# Swapping side chains in a nanobody against a TlpA family protein

The target was a TlpA disulfide reductase family protein from Bacillaceae.

Target sequence: MEQTPSFCLKKYRTDESICLTDYKEKPVLIHLWVAWCPDCIREIPLIEQFHRSISSDDFVILTVNVTGREGTTEQRDKFIKNLSLSVPVLIDEGTTVYDQFGCQSVPTTILLDRKHNIIETYTDRNRFQDILSGISKQLAIRKA

Starting nanobody, numbered sequentially along the chain: EVQLVESGGGLVQAGGSLRLSCVASGITDIRGLMAWYRQPPGNERDWVATIYEGITAYADSVKGRFTVSRDNAKNTLYLQMNSLEPEDTATYYCWDYERNIWGQGTLVTVSS

All the structures and effects described here were predicted by computer and assessed at the binding interface, with nothing measured experimentally.

## Y52R and Y58F

The first mutant, with Y52R and Y58F in CDR2, was predicted to be harmless but no improvement. Like the tyrosine before it, Arg52 lay against the target's Gln49, Phe50 and Ser53, hydrogen bonding to Ser53 and the Gln49 backbone. Binder position 58 only grazed target Ser133 either way. The starting design remained the parent sequence.

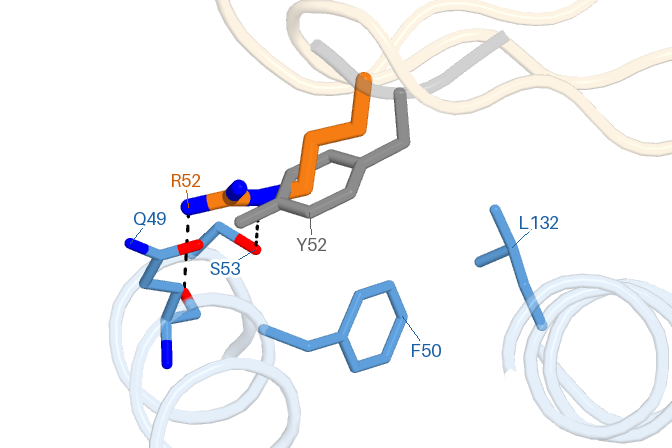
Y52R beside target Gln49, Phe50 and Ser53, with the old side chain in gray, the new one in orange and target residues in blue. Only one of the repeated predictions is pictured each time, with dashes for its possible hydrogen bonds; the description keeps to bonds found in a majority of the models.

## I55L and W95Y

Pairing I55L in CDR2 with W95Y in CDR3 lowered predicted affinity. In the parent sequence, Ile55 rested on the target's Phe128, Gln129 and Leu132, and Trp95 on its Arg142. The mutant could not be placed reliably on the target, so the responsible swap was unclear. Both were dropped.

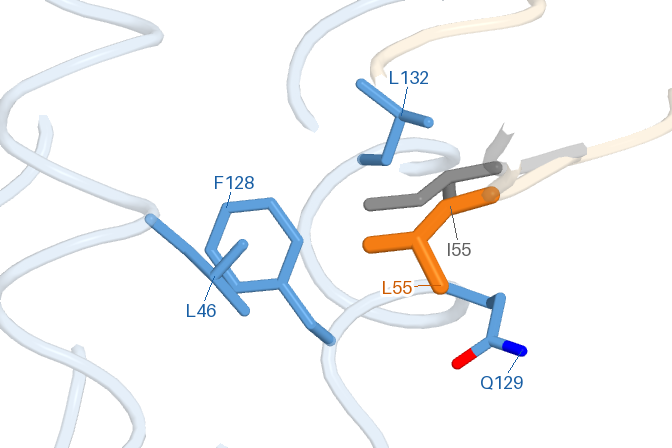
I55L with target Leu46, Phe128, Gln129 and Leu132.

## Y52M and N100Y

Y52M in CDR2 and N100Y in CDR3 were together predicted to be helpful. Met52 gave up the tyrosine's hydrogen bonds but reached the target's Leu46 and Phe128 while staying against Gln49 and Phe50. A flexible, nonpolar side chain plausibly suited this greasy patch between two helices.

Tyr100 lost the asparagine's hydrogen bond to target Arg142 and only brushed Asp58, while the binder's Tyr97 lost its bonds to target Ser55 and Asp58. Neither swap could take sole credit, and both entered the parent sequence.

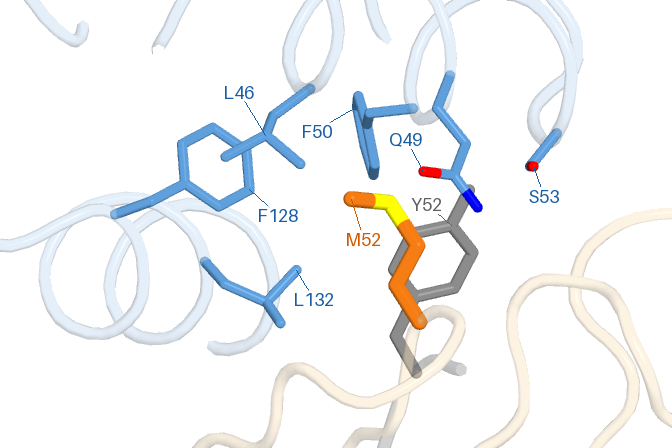
Y52M among target Leu46, Gln49, Phe50 and Phe128.

## Y58H and E98D

Predicted affinity fell sharply with Y58H in CDR2 and E98D in CDR3. His58 stayed at the fringe of target Ser133, and Asp98 gained a hydrogen bond to target Ser53, which the glutamate had scarcely reached. These contacts did not explain the loss, and the mutant was discarded.

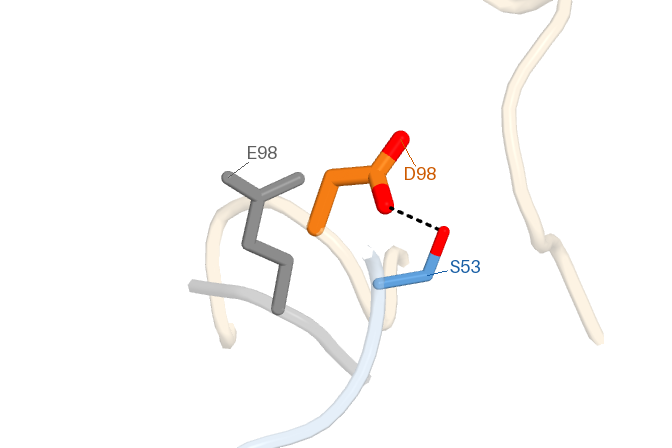
E98D next to target Ser53.

## M52V

On its own, M52V was predicted to be harmful. Valine touched target Leu132 but lost methionine's contacts with Leu46, Gln49, Phe50 and Phe128, probably because it was too short to span the patch. The binder's Tyr97 recovered its earlier hydrogen bonds, apparently without compensating. Met52 stayed.

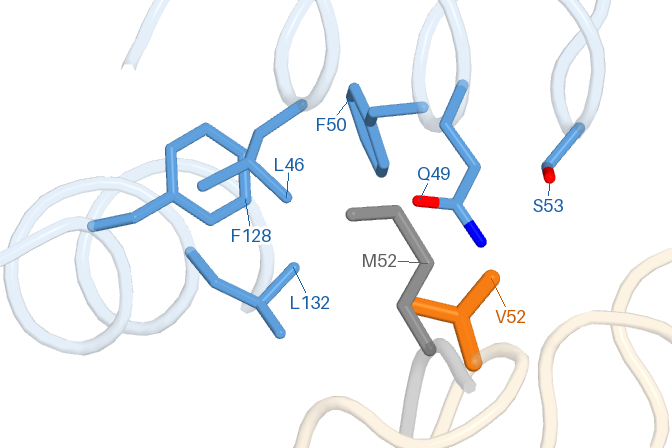
M52V with target Leu46, Gln49, Phe50, Phe128 and Leu132.

## L33Q and T50K

The mutant carrying L33Q in CDR1 and T50K in CDR2 had much lower predicted affinity, and no dependable binding pose emerged. Leu33 had sat against the target's Phe50 and Ser53, while Thr50 had touched its Leu132 and hydrogen bonded to Ser136. Longer, more polar side chains may have fitted poorly on this largely nonpolar surface, though either swap could have been responsible. Neither was kept.

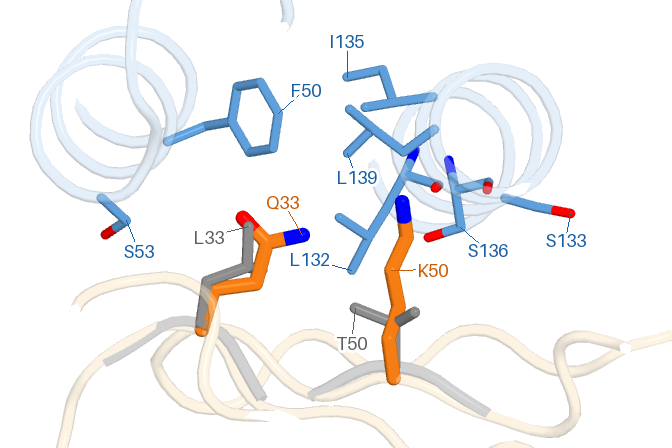
T50K and L33Q laid onto the earlier design's pose, near target Phe50, Leu132 and Ser136.

## E98R

The single swap E98R was predicted to be very helpful. Both side chains made only glancing contact with target Ser53, so direct contacts did not account for the gain. One possibility is that a positive charge was more welcome than a negative one near the target loop carrying Asp57 and Asp58. Arg98 joined the parent sequence.

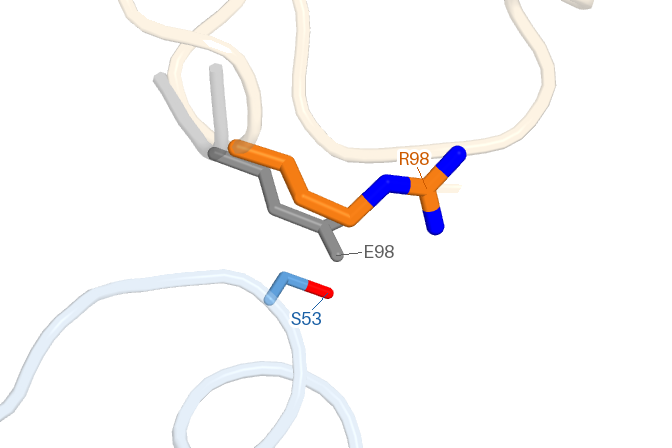
E98R beside target Ser53.

## R98N

With R98N, predicted affinity went down. Asparagine merely skimmed the target's Arg52 and Ser53, little different from arginine's light touch on Ser53. The loss from a neutral residue fitted the idea that positive charge mattered here, without proving it. Arg98 was retained.

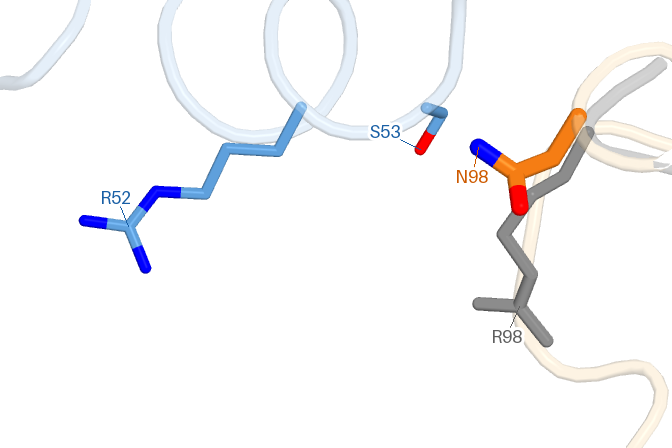
R98N near target Arg52 and Ser53.

## Y97I

Y97I, in CDR3, was predicted to be very harmful. Isoleucine kept tyrosine's contact with target Leu139 and added one with Ile54, but elsewhere a salt bridge between binder Asp60 and target Lys137 disappeared. Replacing the broad ring with a branched side chain may have altered how the nanobody sat. The parent sequence kept Tyr97.

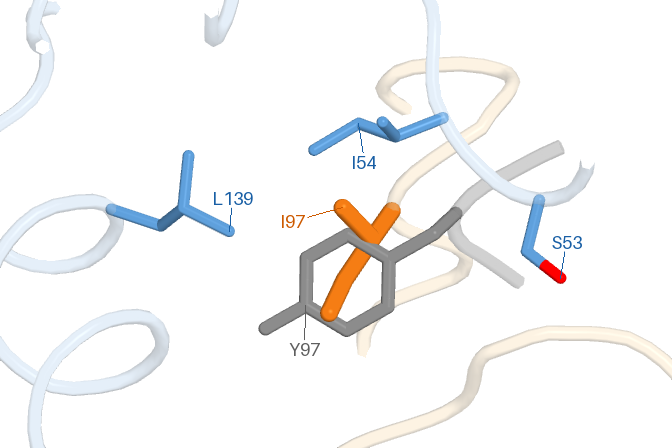
Y97I with target Ile54 and Leu139.

## Y100F

Predicted affinity was far lower after Y100F. In the current parent sequence, Tyr100 both leaned on target Asp58 and hydrogen bonded to it. Phenylalanine stayed in contact but had no hydroxyl to offer, suggesting that this carboxylate needed a polar partner. The bridge from binder Asp60 to target Lys137 was also lost, and the swap was rejected.

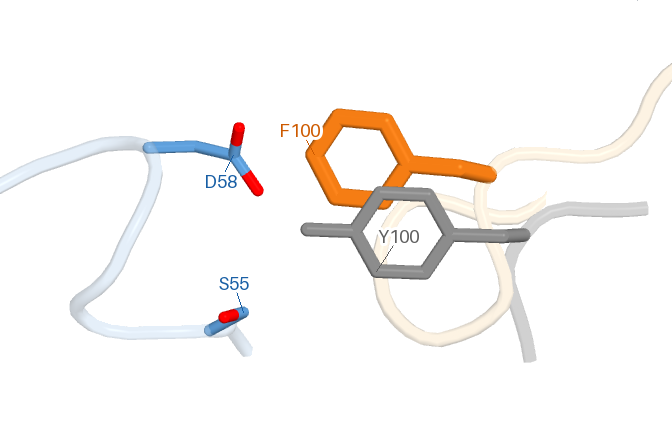
Y100F beside target Ser55 and Asp58.

## T56L and Y97V

Combining T56L in CDR2 with Y97V was predicted to be strongly harmful. Binder position 56 remained marginal, near target Gln129. Val97 touched target Ile54 in place of Leu139, while binder Tyr100 came away from target Asp58 and binder Asp60 lost its salt bridge. Shrinking residue 97 may have rearranged CDR3, although T56L could have contributed. The parent sequence was unchanged.

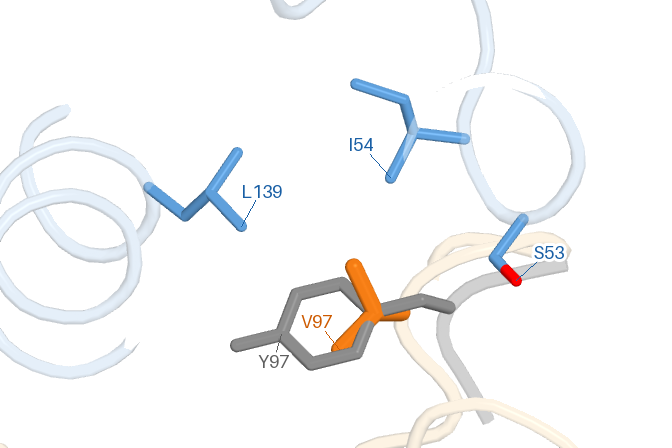
Y97V with target Ile54 and Leu139.

## E53S and Y100F

E53S in CDR2, together with Y100F, left predicted affinity much lower. Ser53 of the binder preserved glutamate's hydrogen bond to target Gln49 but packed less against it. Phe100 again lacked the hydrogen bond to target Asp58. Since Y100F alone had caused a large drop, this mutant said little about E53S, and it was set aside.

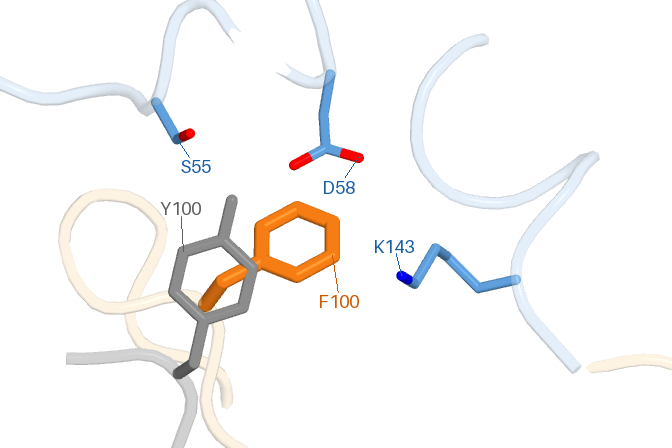
Y100F near target Ser55, Asp58 and Lys143.

## I30L and Y100R

Predicted affinity rose with I30L in CDR1 and Y100R. Binder position 30 had no lasting contact with the target before or after. Arg100 replaced tyrosine's hydrogen bond to target Asp58 with a salt bridge, pairing opposite charges. That was the likelier source of the gain, though the swaps were not separated. This mutant became the parent sequence.

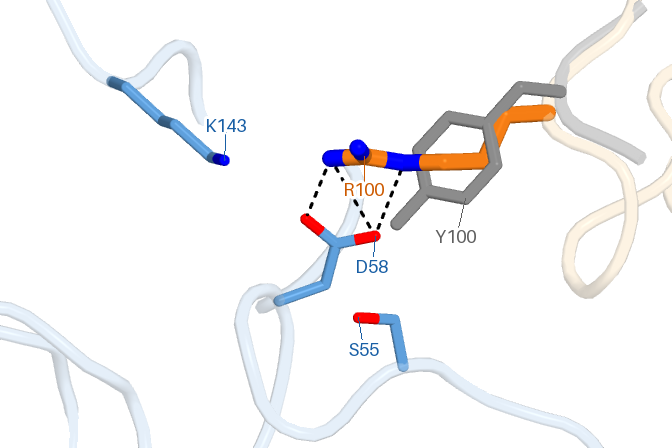
Y100R with target Ser55, Asp58 and Lys143.

## T56H and R100K

T56H plus R100K was predicted to be harmless, with affinity about level. Lysine maintained the salt bridge to target Asp58, and His56, like threonine, hardly met target Gln129 and Leu132. Either positive side chain seemed to serve at position 100. With no clear gain, the parent sequence stood.

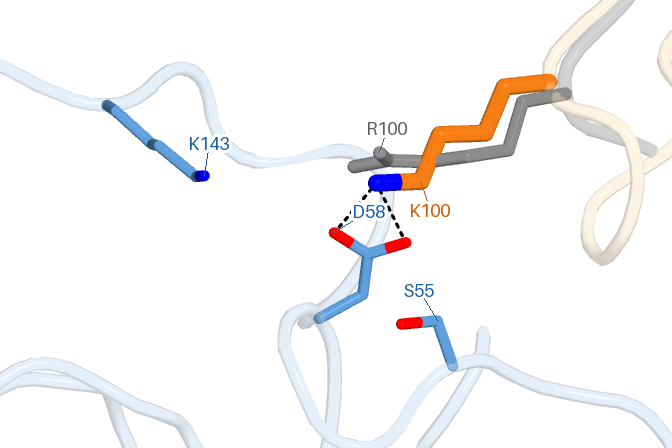
R100K beside target Asp58, Ser55 and Lys143.

## A57Q and Y97M

A large fall in predicted affinity followed A57Q in CDR2 and Y97M. Gln57 gained a hydrogen bond to the backbone of target Gln129 but lost alanine's contact with Leu132. Met97 touched target Ile54 and Leu139, as tyrosine did in this parent sequence. Binder Arg45 also ended up near target Arg142, bringing like charges together. A bulkier residue 57 or the missing ring might have shifted the fit, and neither swap was carried forward.

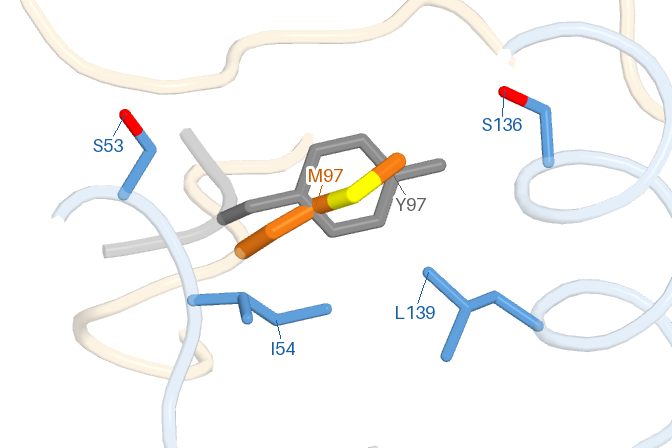
Y97M with target Ile54, Ser136 and Leu139.

## R100N

Restoring the original asparagine with R100N was predicted to be harmful. The salt bridge to target Asp58 vanished, leaving only a faint contact with Arg142, and binder Tyr97 slipped off target Ile54. This lone swap supported the value of a positive charge facing Asp58, and Arg100 stayed.

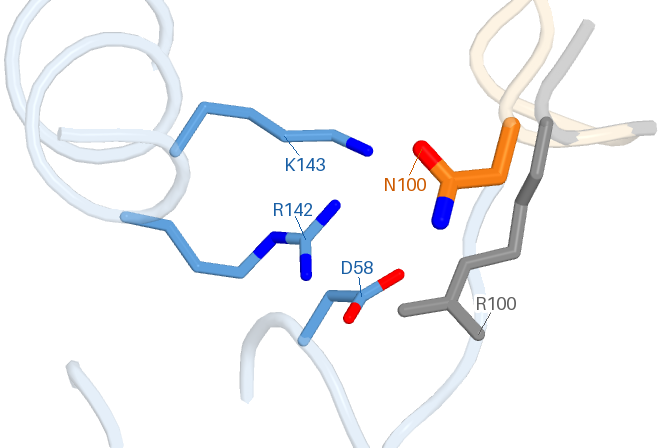
R100N near target Asp58 and Arg142.

## R98F and R100D

Together, R98F and R100D gave far lower predicted affinity. Arg98 had rested on target Ser53; Phe98 did so too, adding contact with Ile54 and a backbone hydrogen bond to Ser53. Asp100 formed a salt bridge with target Arg142 instead of Asp58. The new contacts apparently could not make up for removing positive charges near the acidic loop, and the mutant was dropped.

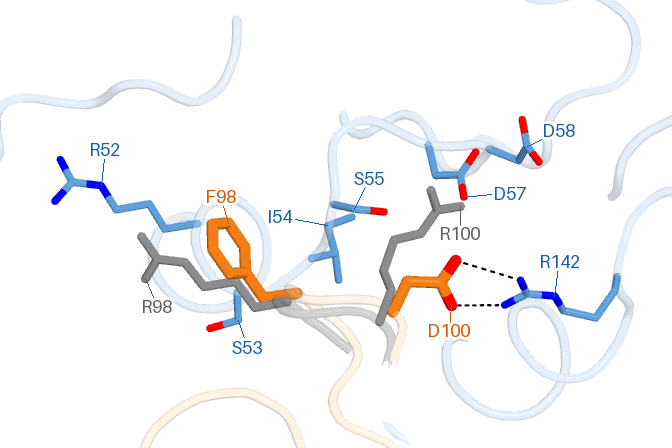
R98F and R100D with target Ser53, Ile54, Asp58 and Arg142.

## The resulting design

The best design was the parent sequence established by I30L and Y100R. It differed from the start by I30L, Y52M, E98R and N100R, and had a confidently modelled interface and much higher predicted affinity.

Final sequence: EVQLVESGGGLVQAGGSLRLSCVASGITDLRGLMAWYRQPPGNERDWVATIMEGITAYADSVKGRFTVSRDNAKNTLYLQMNSLEPEDTATYYCWDYRRRIWGQGTLVTVSS

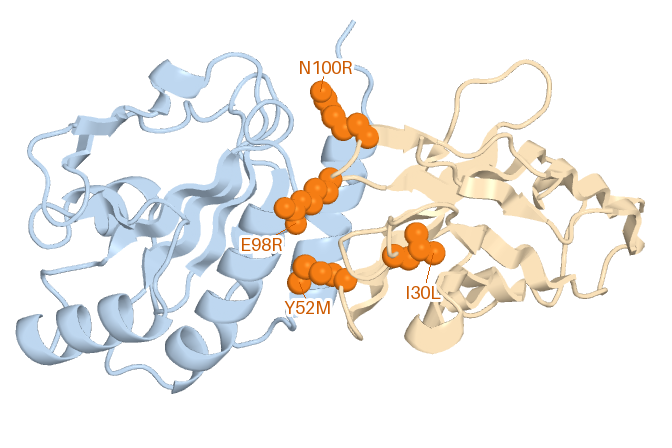
The whole final complex, with the target in pale blue, the binder in pale orange and side chains that differ from the start as orange spheres.

## What this target wants from a binder

The predictions favored nonpolar coverage of the target helices bearing Leu46 and Phe50, and Phe128 and Leu132. The binder's Leu33, Thr50, Met52, Ile55 and Ala57 supplied it, with Thr50 also hydrogen bonding to target Ser136. Position 52 appeared to need reach, as methionine beat valine. The others were changed only in pairs, so the case for keeping them is less certain. Binder Glu53 bonded to target Gln49, while framework Tyr37 and Trp47 rested on target Ala140 and Lys137, respectively.

In CDR3, the predictions favored tyrosine at 97 against target Ile54 and Leu139, arginine at 98, and arginine or lysine at 100 facing target Asp58. They argued against nonaromatic replacements for Tyr97, acidic residues at 98 and probably 100, and a ring at 100 that cannot hydrogen bond. Extra contacts alone were a poor guide, since several mutants gained them and still lost predicted affinity.